The target is an IS30 family transposase from an unclassified Spiroplasma, possibly a single domain of it: MTSSFNGKNGVQYFSIKERDINVNDRITLGHWEGDTIVSSRGKSKSCLITLVERVSRFTLAILVKNRTTKVINKNVSYYLSILPKNIVKTITFDRGKEFSNWQQLEKNLDVKIYFANPYSPWQRGTNENTNGLIREKFPKKFIFSKTNKNEVHKFILSLNQRPRKILNYLSPIEYLDRKII

The starting binder is a 124-residue nanobody: EVQLVESGGRLVRTGGSLRLSCAASGFTFSEYSMGWFRQAPGKEREVVAAITGLYLLRWHADFVKGRFTISRDNAKNTVYLQMNSLKPEDTAVYYCAADKSSRIIISSSGVDYWGQGTQVTVSS

In silico complex, binder last:
């Protein structure tokens, strides 16, 4: 017998309904929305992992060569571990095979991970302005092998320093400066 | 041949302001997290503020929040500490610190390079 169990299809997800009220009210820091922006189909395996803190709109963007589970977990763990623990409490992703080992990510970061319901896009409470700015720079047909870490870093730096109307014209980094311990 | 050279420390009155600078050389400045520590006589060296090279994320200790601001200029290889509303308890030798990790420097154990320090004295 040579049947192998493919655990990828058996990924266990927590529904967004299990998220407590503080995550949904956008007042409490520490609740992130994660996304993977892929290159134009068939052009490159390179992609961009984006992580946006829902209150401050503070954004991390990570250029990676592929979206395998190992690469996703390593990079998300590394870049979020730079931040103080009191501002990294939960992460909400869209569902995808790249997140099949989300349990390791929870262990690495001591966070709770949620997955948006595929039929209820409003459940992520999308950061519309921030997402629009990211998509303006990296539209759906973008080929991420045509950029590099320095260019991504420059863009994200400018984004985090841009005053935001919703923050009473503080930038995301100015807002976070007042809250980080 | 790494050097971190602090400057700007001096005597200042309570309520005054002061800007410290730290000129860095001998390494790729933008790849390092930078921090300011201080040590008062008879006390342990403590972190005051830190700033990453990655994303320019800043952190400030609670005892200086709202009064001190860390910044950096990667074109000039310089990190700064703007110190406002100074108090006598801010009197200390202030040290520049560098760490090649991506982490915000919040303890002395993560520091790769130290400056020699600059004295800040806040009089009543």
């Amino acid at each position: 017998m040579t049947s192998s169990f493919n655990g990828k299809n058996g990924v266990q997800y927590f529904s967004i309904k299990e998220r407590d009220i503080n995550v949904n009210d956008r007042i409490t820091l520490g609740h992130w929305e994660g996304d993977t922006i892929v290159s134009s189909r068939g052009k490159s395996k390179s992609c961009l992992i984006t992580l946006v803190e829902r209150v401050s709109r503070f954004t991390l963007a990570i250029l990676v060569k592929n979206r395998t589970t190992k690469v996703i977990n390593k990079n998300v763990s590394y870049y979020l571990s730079i931040l103080p623990k009191n501002i990294v409490k939960t992460i909400t992703f869209d569902r995808g095979k790249e997140f099949s080992n989300w349990q390791q990510l929870e262990k690495n970061l001591d966070v709770k991970i949620y997955f948006a319901n595929p039929y209820s896009p409003w459940q992520r409470g999308t950061n519309e302005n921030t997402n629009g700015l990211i998509r303006e720079k990296f539209p759906k047909k973008f080929i991420f092998s045509k950029t590099n870490k320095n260019e991504v870093h420059k863009f994200i730096l400018s984004l985090n320093q841009r005053p935001r109307k919703i923050l009473n014209y503080l930038s995301p980094i100015e807002y976070l400066d007042r809250k980080i311990i | 041949e790494v050097q971190l050279v602090e400057s700007g420390g001096r005597l200042v009155r309570t309520g005054g302001s002061l800007r410290l600078s730290c000129a860095a050389s001998g390494f790729t400045f933008s790849e390092y997290s930078m921090g300011w520590f201080r040590q008062a006589p008879g006390k342990e060296r403590e972190v005051v503020a830190a700033i990453t090279g990655l994303y320019l994320l800043r952190w400030h200790a609670d005892f200086v929040k709202g009064r001190f601001t860390i910044s950096r200029d990667n074109a000039k290889n310089t990190v700064y500490l703007q110190m406002n509303s100074l108090k006598p308890e801010d009197t200390a030798v202030y040290y520049c610190a560098a760490d090649k990790s991506s982490r915000i420097i919040i303890s002395s154990s993560g520091v790769d390079y130290w400056g020699q320090g600059t004295q800040v004295t806040v009089s009543s």

The site is largely hydrophobic and mostly helical. From the binder's CDR2 loop, Leu54 meets target Tyr79 and His153, Tyr55 meets target Phe58 and Leu60, and Leu56 meets target Leu157. Binder Leu57 sits among nonpolar side chains, Arg58 forms a salt bridge with target Asp177, and Trp59 lies against target Ile180 and Ile181. From CDR3, Ser102 touches target Ile82.

Numbering runs sequentially along each chain, without an antibody scheme. Every structure and binding outcome here comes from computation rather than experiment.

## Mutant 1: L57D

Q: Would L57D disrupt binding to the target?

A: Yes, predicted binding falls sharply. Binder Leu57 contacts target Phe58, Leu83, Ile173, Leu176 and Ile180, whereas the mutant cannot be placed reliably. Burying a charge among these oily side chains is probably too costly. Leucine stays.

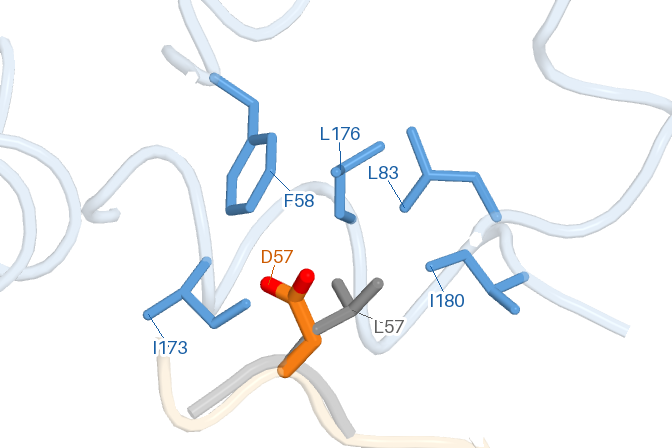
L57D is overlaid on the earlier pose, with the old side chain gray, the new one orange, and target Phe58, Leu83, Ile173, Leu176 and Ile180 blue. Only one of the repeated predictions is pictured each time, with dashes for its possible hydrogen bonds; the description keeps to bonds found in a majority of the models.

## Mutant 2: R103Y

Q: Is R103Y worth making in the binder?

A: Probably not; binding is predicted to fall. Arg103 in CDR3 only grazes target Ser81 and Ile82, yet tyrosine leaves the binding arrangement uncertain. Such light contacts do not explain the loss. Arginine stays.

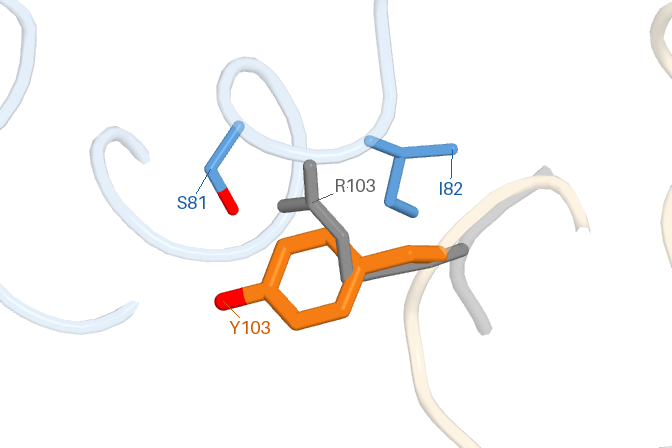
R103Y is overlaid on the earlier pose beside target Ser81 and Ile82.

## Mutant 3: I106R

Q: Where does I106R stand relative to the best design so far?

A: Ahead in predicted binding. Ile106 in CDR3 has no stable contact, but arginine hydrogen-bonds to the backbone of target Ile181, a bond that binder Trp59 gives up. Binder Arg103 also settles against target Ile82. Arginine's reach and hydrogen-bond donors probably suit this end of the target chain. I106R is carried forward.

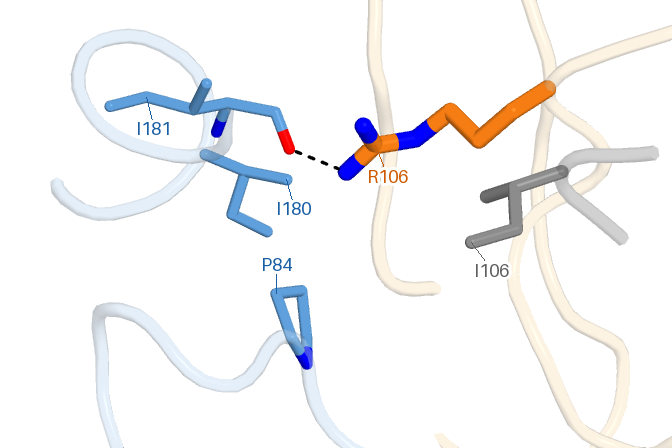
I106R is shown with target Pro84, Ile180 and Ile181.

## Mutant 4: I104V

Q: Which binds more strongly, I104V or the best design so far?

A: The best design so far is predicted to. Ile104 in CDR3 brushes target Pro84 and Ile180, and the shorter valine apparently cannot reach them. Binder Leu54 and Leu57 gain contacts with target Ile82 and Leu83 respectively, but Leu54 loses its backbone hydrogen bond to target His153. Isoleucine stays.

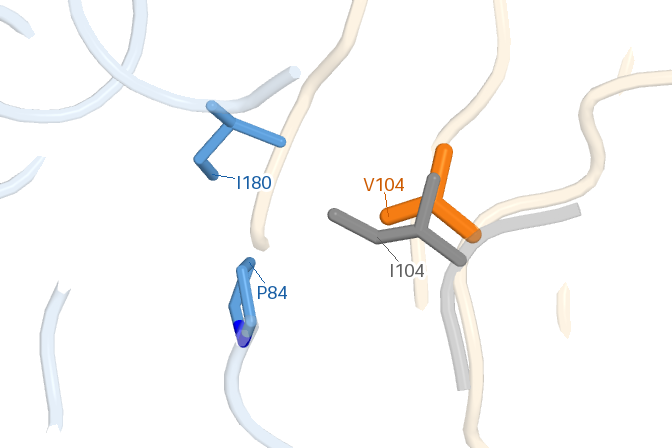
I104V is shown with target Pro84 and Ile180.

## Mutant 5: R58F

Q: What happens when the binder carries R58F?

A: Modelled binding deteriorates greatly. Binder Arg58 rests against target Asp177, and with phenylalanine no dependable complex emerges. A nonpolar ring is probably a poor partner for that carboxylate. The substitution is dropped.

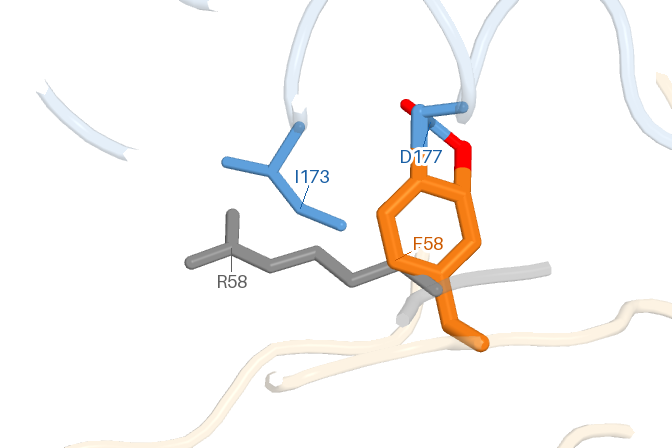
R58F is shown with target Ile173 and Asp177.

## Mutant 6: L54H

Q: Would L54H disrupt binding?

A: Yes, binding is expected to weaken. Binder Leu54 lies against target Tyr79 and His153, and its backbone hydrogen-bonds to the latter. Histidine keeps only the packing with His153, suggesting that a flat, polar ring fits less well. Leucine stays.

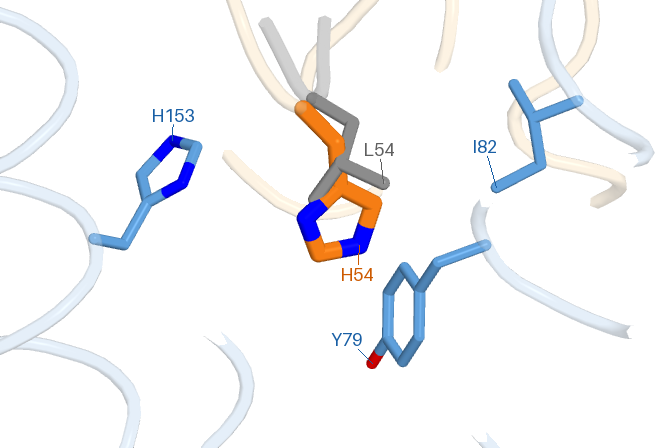
L54H is shown with target Tyr79, Ile82 and His153.

## Mutant 7: L56Y and R58N

Q: Are L56Y and R58N worth making together?

A: Probably not; a loss of binding is predicted. Binder Tyr56 keeps leucine's contact with target Leu157, but Asn58 only skims target Asp177, perhaps because it is shorter than arginine and uncharged. Binder Leu57 trades target Ile173 for Leu176, and Leu54 loses its backbone hydrogen bond. Neither substitution can be blamed alone, and both are dropped.

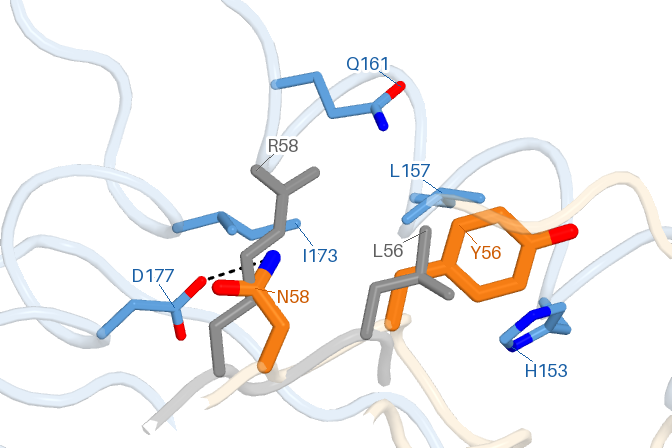
L56Y and R58N are shown with target His153, Leu157, Gln161, Ile173 and Asp177.

## Mutant 8: R58K and K100R

Q: Where does R58K with K100R stand against the best design so far?

A: Ahead in computed binding. Where binder Arg58 now only rests against target Asp177, lysine adds a salt bridge and a backbone hydrogen bond. Binder Leu57 also gains target Leu176. Position 100 in CDR3 makes no lasting contact before or after. The contacts point to Lys58, though its effect is not isolated. Both substitutions are carried forward.

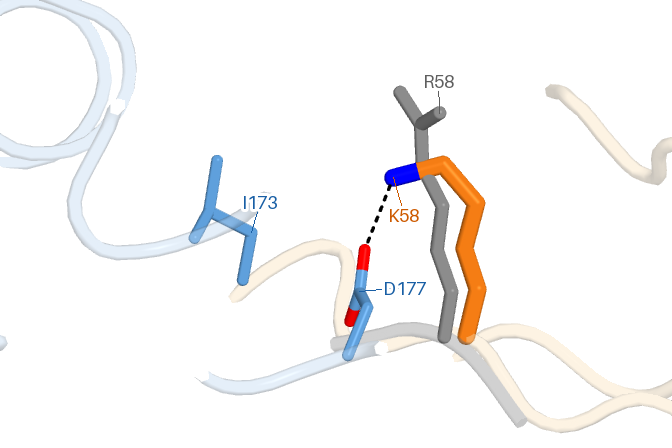
R58K is shown with target Ile173 and Asp177.

## Mutant 9: R106E

Q: How does R106E rank against the best design so far?

A: Its predicted binding is far weaker. Binder Glu106 loses arginine's hydrogen bond to the backbone of target Ile181 and finds no replacement. A carboxylate cannot donate that bond and may be repelled by the target's chain end. Arginine stays.

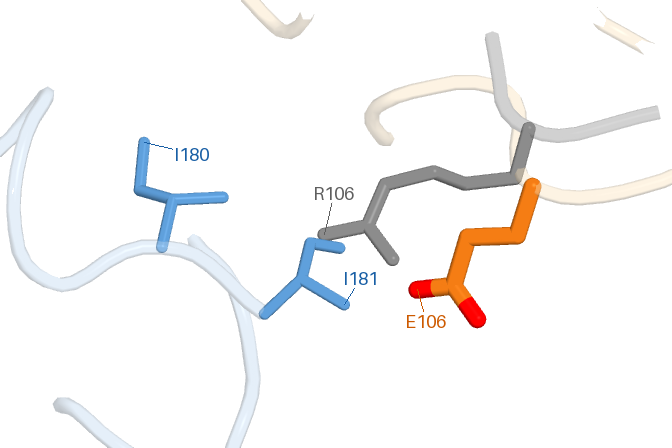
R106E is shown with target Ile180 and Ile181.

## Mutant 10: R106I

Q: What happens when R106I restores the starting residue?

A: Predicted binding drops steeply. The hydrogen bond to target Ile181 disappears, as do binder Lys58's salt bridge and Arg103's packing against target Ile82, although binder Ile104 gains target Pro84. Since a neutral residue also fares badly, repulsion alone seems unlikely to explain this position. Arginine stays.

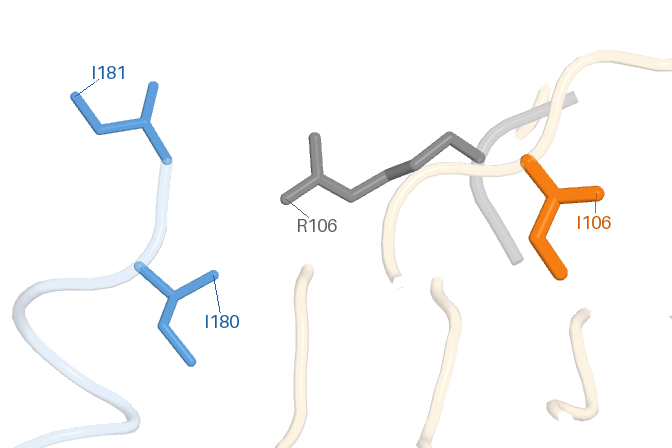
R106I is shown with target Ile180 and Ile181.

## Mutant 11: Y55F and L57H

Q: Would Y55F with L57H disrupt binding?

A: Yes, severely, according to the prediction. Binder Tyr55 contacts target Phe58, Leu60 and Tyr79, while Leu57 occupies the hydrophobic patch alongside. The mutant has no trustworthy placement. A polar histidine in that patch is a plausible cause, but the missing tyrosine hydroxyl may matter too. Both are dropped.

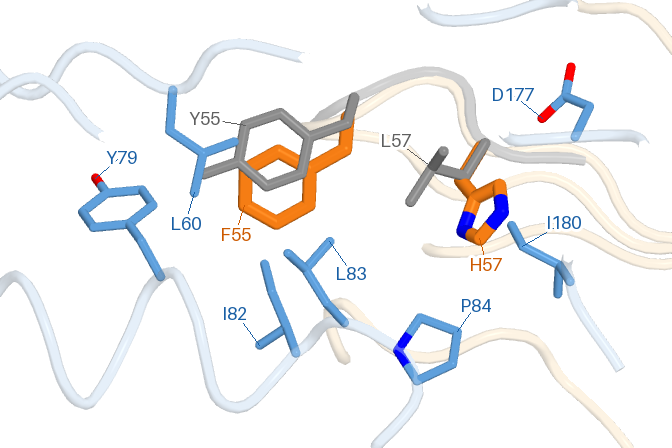
Y55F and L57H are overlaid on the earlier pose near target Leu60, Tyr79, Ile82, Leu83, Pro84, Asp177 and Ile180.

## Mutant 12: L54Q and R106Y

Q: Is L54Q with R106Y worthwhile?

A: Probably not; a large fall in binding is predicted. Binder Leu54 engages target Tyr79 and His153, and Arg106 bonds to target Ile181. With both replaced, no convincing arrangement is found. Disturbing two loops at once may be responsible, but their shares cannot be separated. Neither substitution is kept.

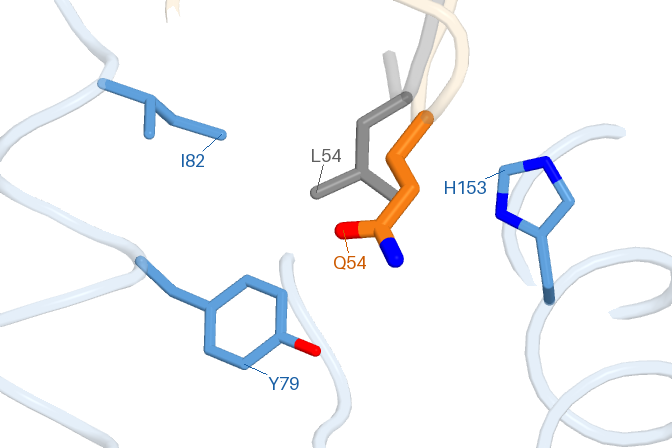
L54Q is shown with target Tyr79, Ile82 and His153.

## Mutant 13: L57Y

Q: Where does L57Y stand relative to the best design so far?

A: Far behind in modelled binding. Binder Leu57 nestles among target Phe58, Ile173, Leu176 and Ile180, while the tyrosine mutant cannot be positioned with confidence. Taken with aspartate and histidine, this suggests that the patch needs a compact, nonpolar side chain. Leucine stays.

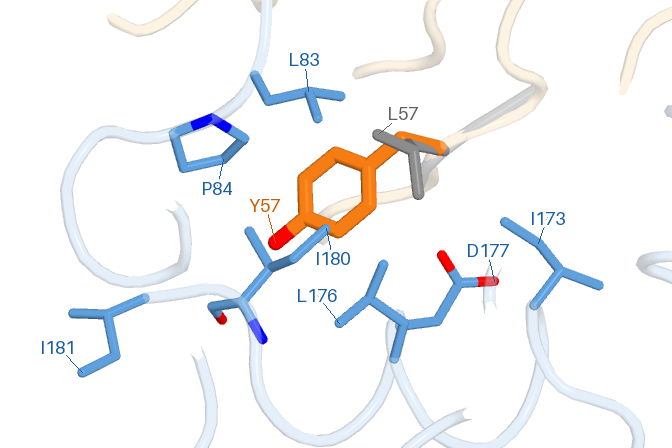
L57Y is overlaid on the earlier pose near target Leu83, Pro84, Ile173, Leu176, Asp177, Ile180 and Ile181.

## Mutant 14: K58R and R106G

Q: Which binds more strongly, K58R with R106G or the best design so far?

A: The best design so far, by a wide predicted margin. Binder Arg58 keeps the packing and salt bridge with target Asp177 but lacks the backbone hydrogen bond, and Gly106 loses target Ile181. New contacts from binder Tyr55 to target Ile156 and binder Ser102 to target Tyr78 apparently do not compensate. Either substitution could contribute, and both are dropped.

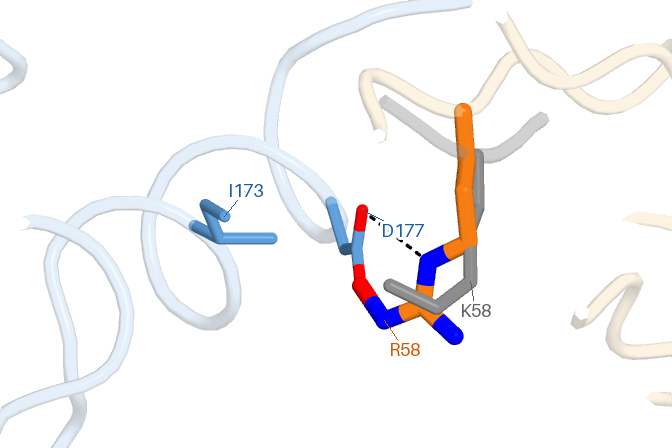
K58R is shown with target Ile173 and Asp177.

## Mutant 15: L56W and R106Y

Q: What happens when the binder carries L56W and R106Y?

A: Binding is expected to deteriorate greatly. Binder Trp56 still touches target Leu157, but Tyr106 only brushes target Pro84, Ile180 and Ile181, without arginine's hydrogen bond. That fits the other losses at position 106, though tryptophan's bulk may add a cost. Neither is kept.

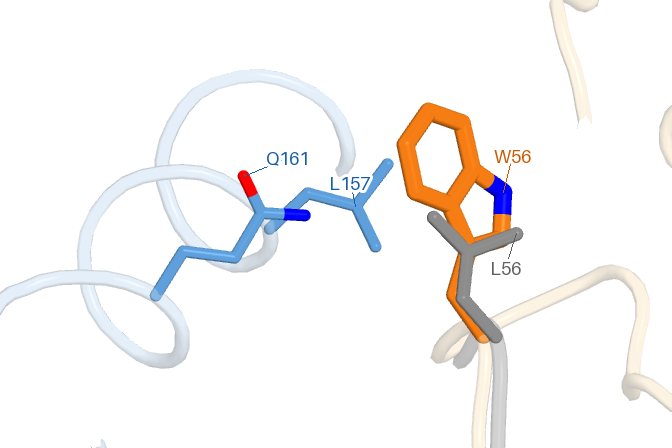
L56W is shown with target Leu157 and Gln161.

## Mutant 16: S102Q

Q: Would S102Q disrupt binding?

A: No, it enhances predicted binding. Serine and glutamine at this CDR3 position both lie against target Ile82. The longer side chain may cover it more fully, but the contacts alone do not explain the gain. S102Q is carried forward.

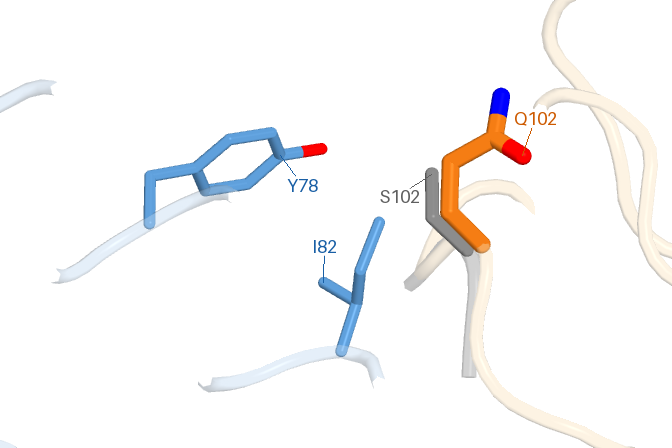
S102Q is shown with target Tyr78 and Ile82.

## What the target wants

The best design overall carries R58K, K100R, S102Q and I106R: EVQLVESGGRLVRTGGSLRLSCAASGFTFSEYSMGWFRQAPGKEREVVAAITGLYLLKWHADFVKGRFTISRDNAKNTVYLQMNSLKPEDTAVYYCAADRSQRIIRSSSGVDYWGQGTQVTVSS

It is predicted to bind far better than the start, with moderate confidence in the modelled interface.

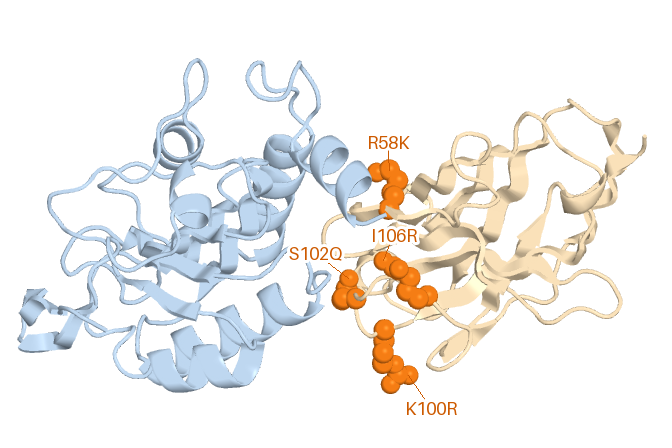
The final complex shows the target in pale blue and the binder in pale orange, with side chains that differ from the start as orange spheres.

The predictions favor a largely hydrophobic CDR2, with Leu54, Tyr55, Leu56, Leu57 and Trp59 covering the site. Binder Leu57 appears especially demanding, suiting a compact aliphatic side chain. Binder position 58 favors a positive charge facing target Asp177, with lysine in the best design.

In CDR3, they favor Gln102 and Arg103 against target Ile82, and the full length of Ile104 against target Pro84 and Ile180. They also favor Arg106, since every mutant that replaces it fares far worse. Its bond to target Ile181 is not among the final model's steady contacts, however, so that explanation remains tentative.

The predictions argue against aspartate or aromatic rings at binder position 57, polar replacements at 54, uncharged residues at 58, tyrosine at 103 and shortening at 104. Positions 55, 56 and 100 change only alongside others, so their own preferences remain open.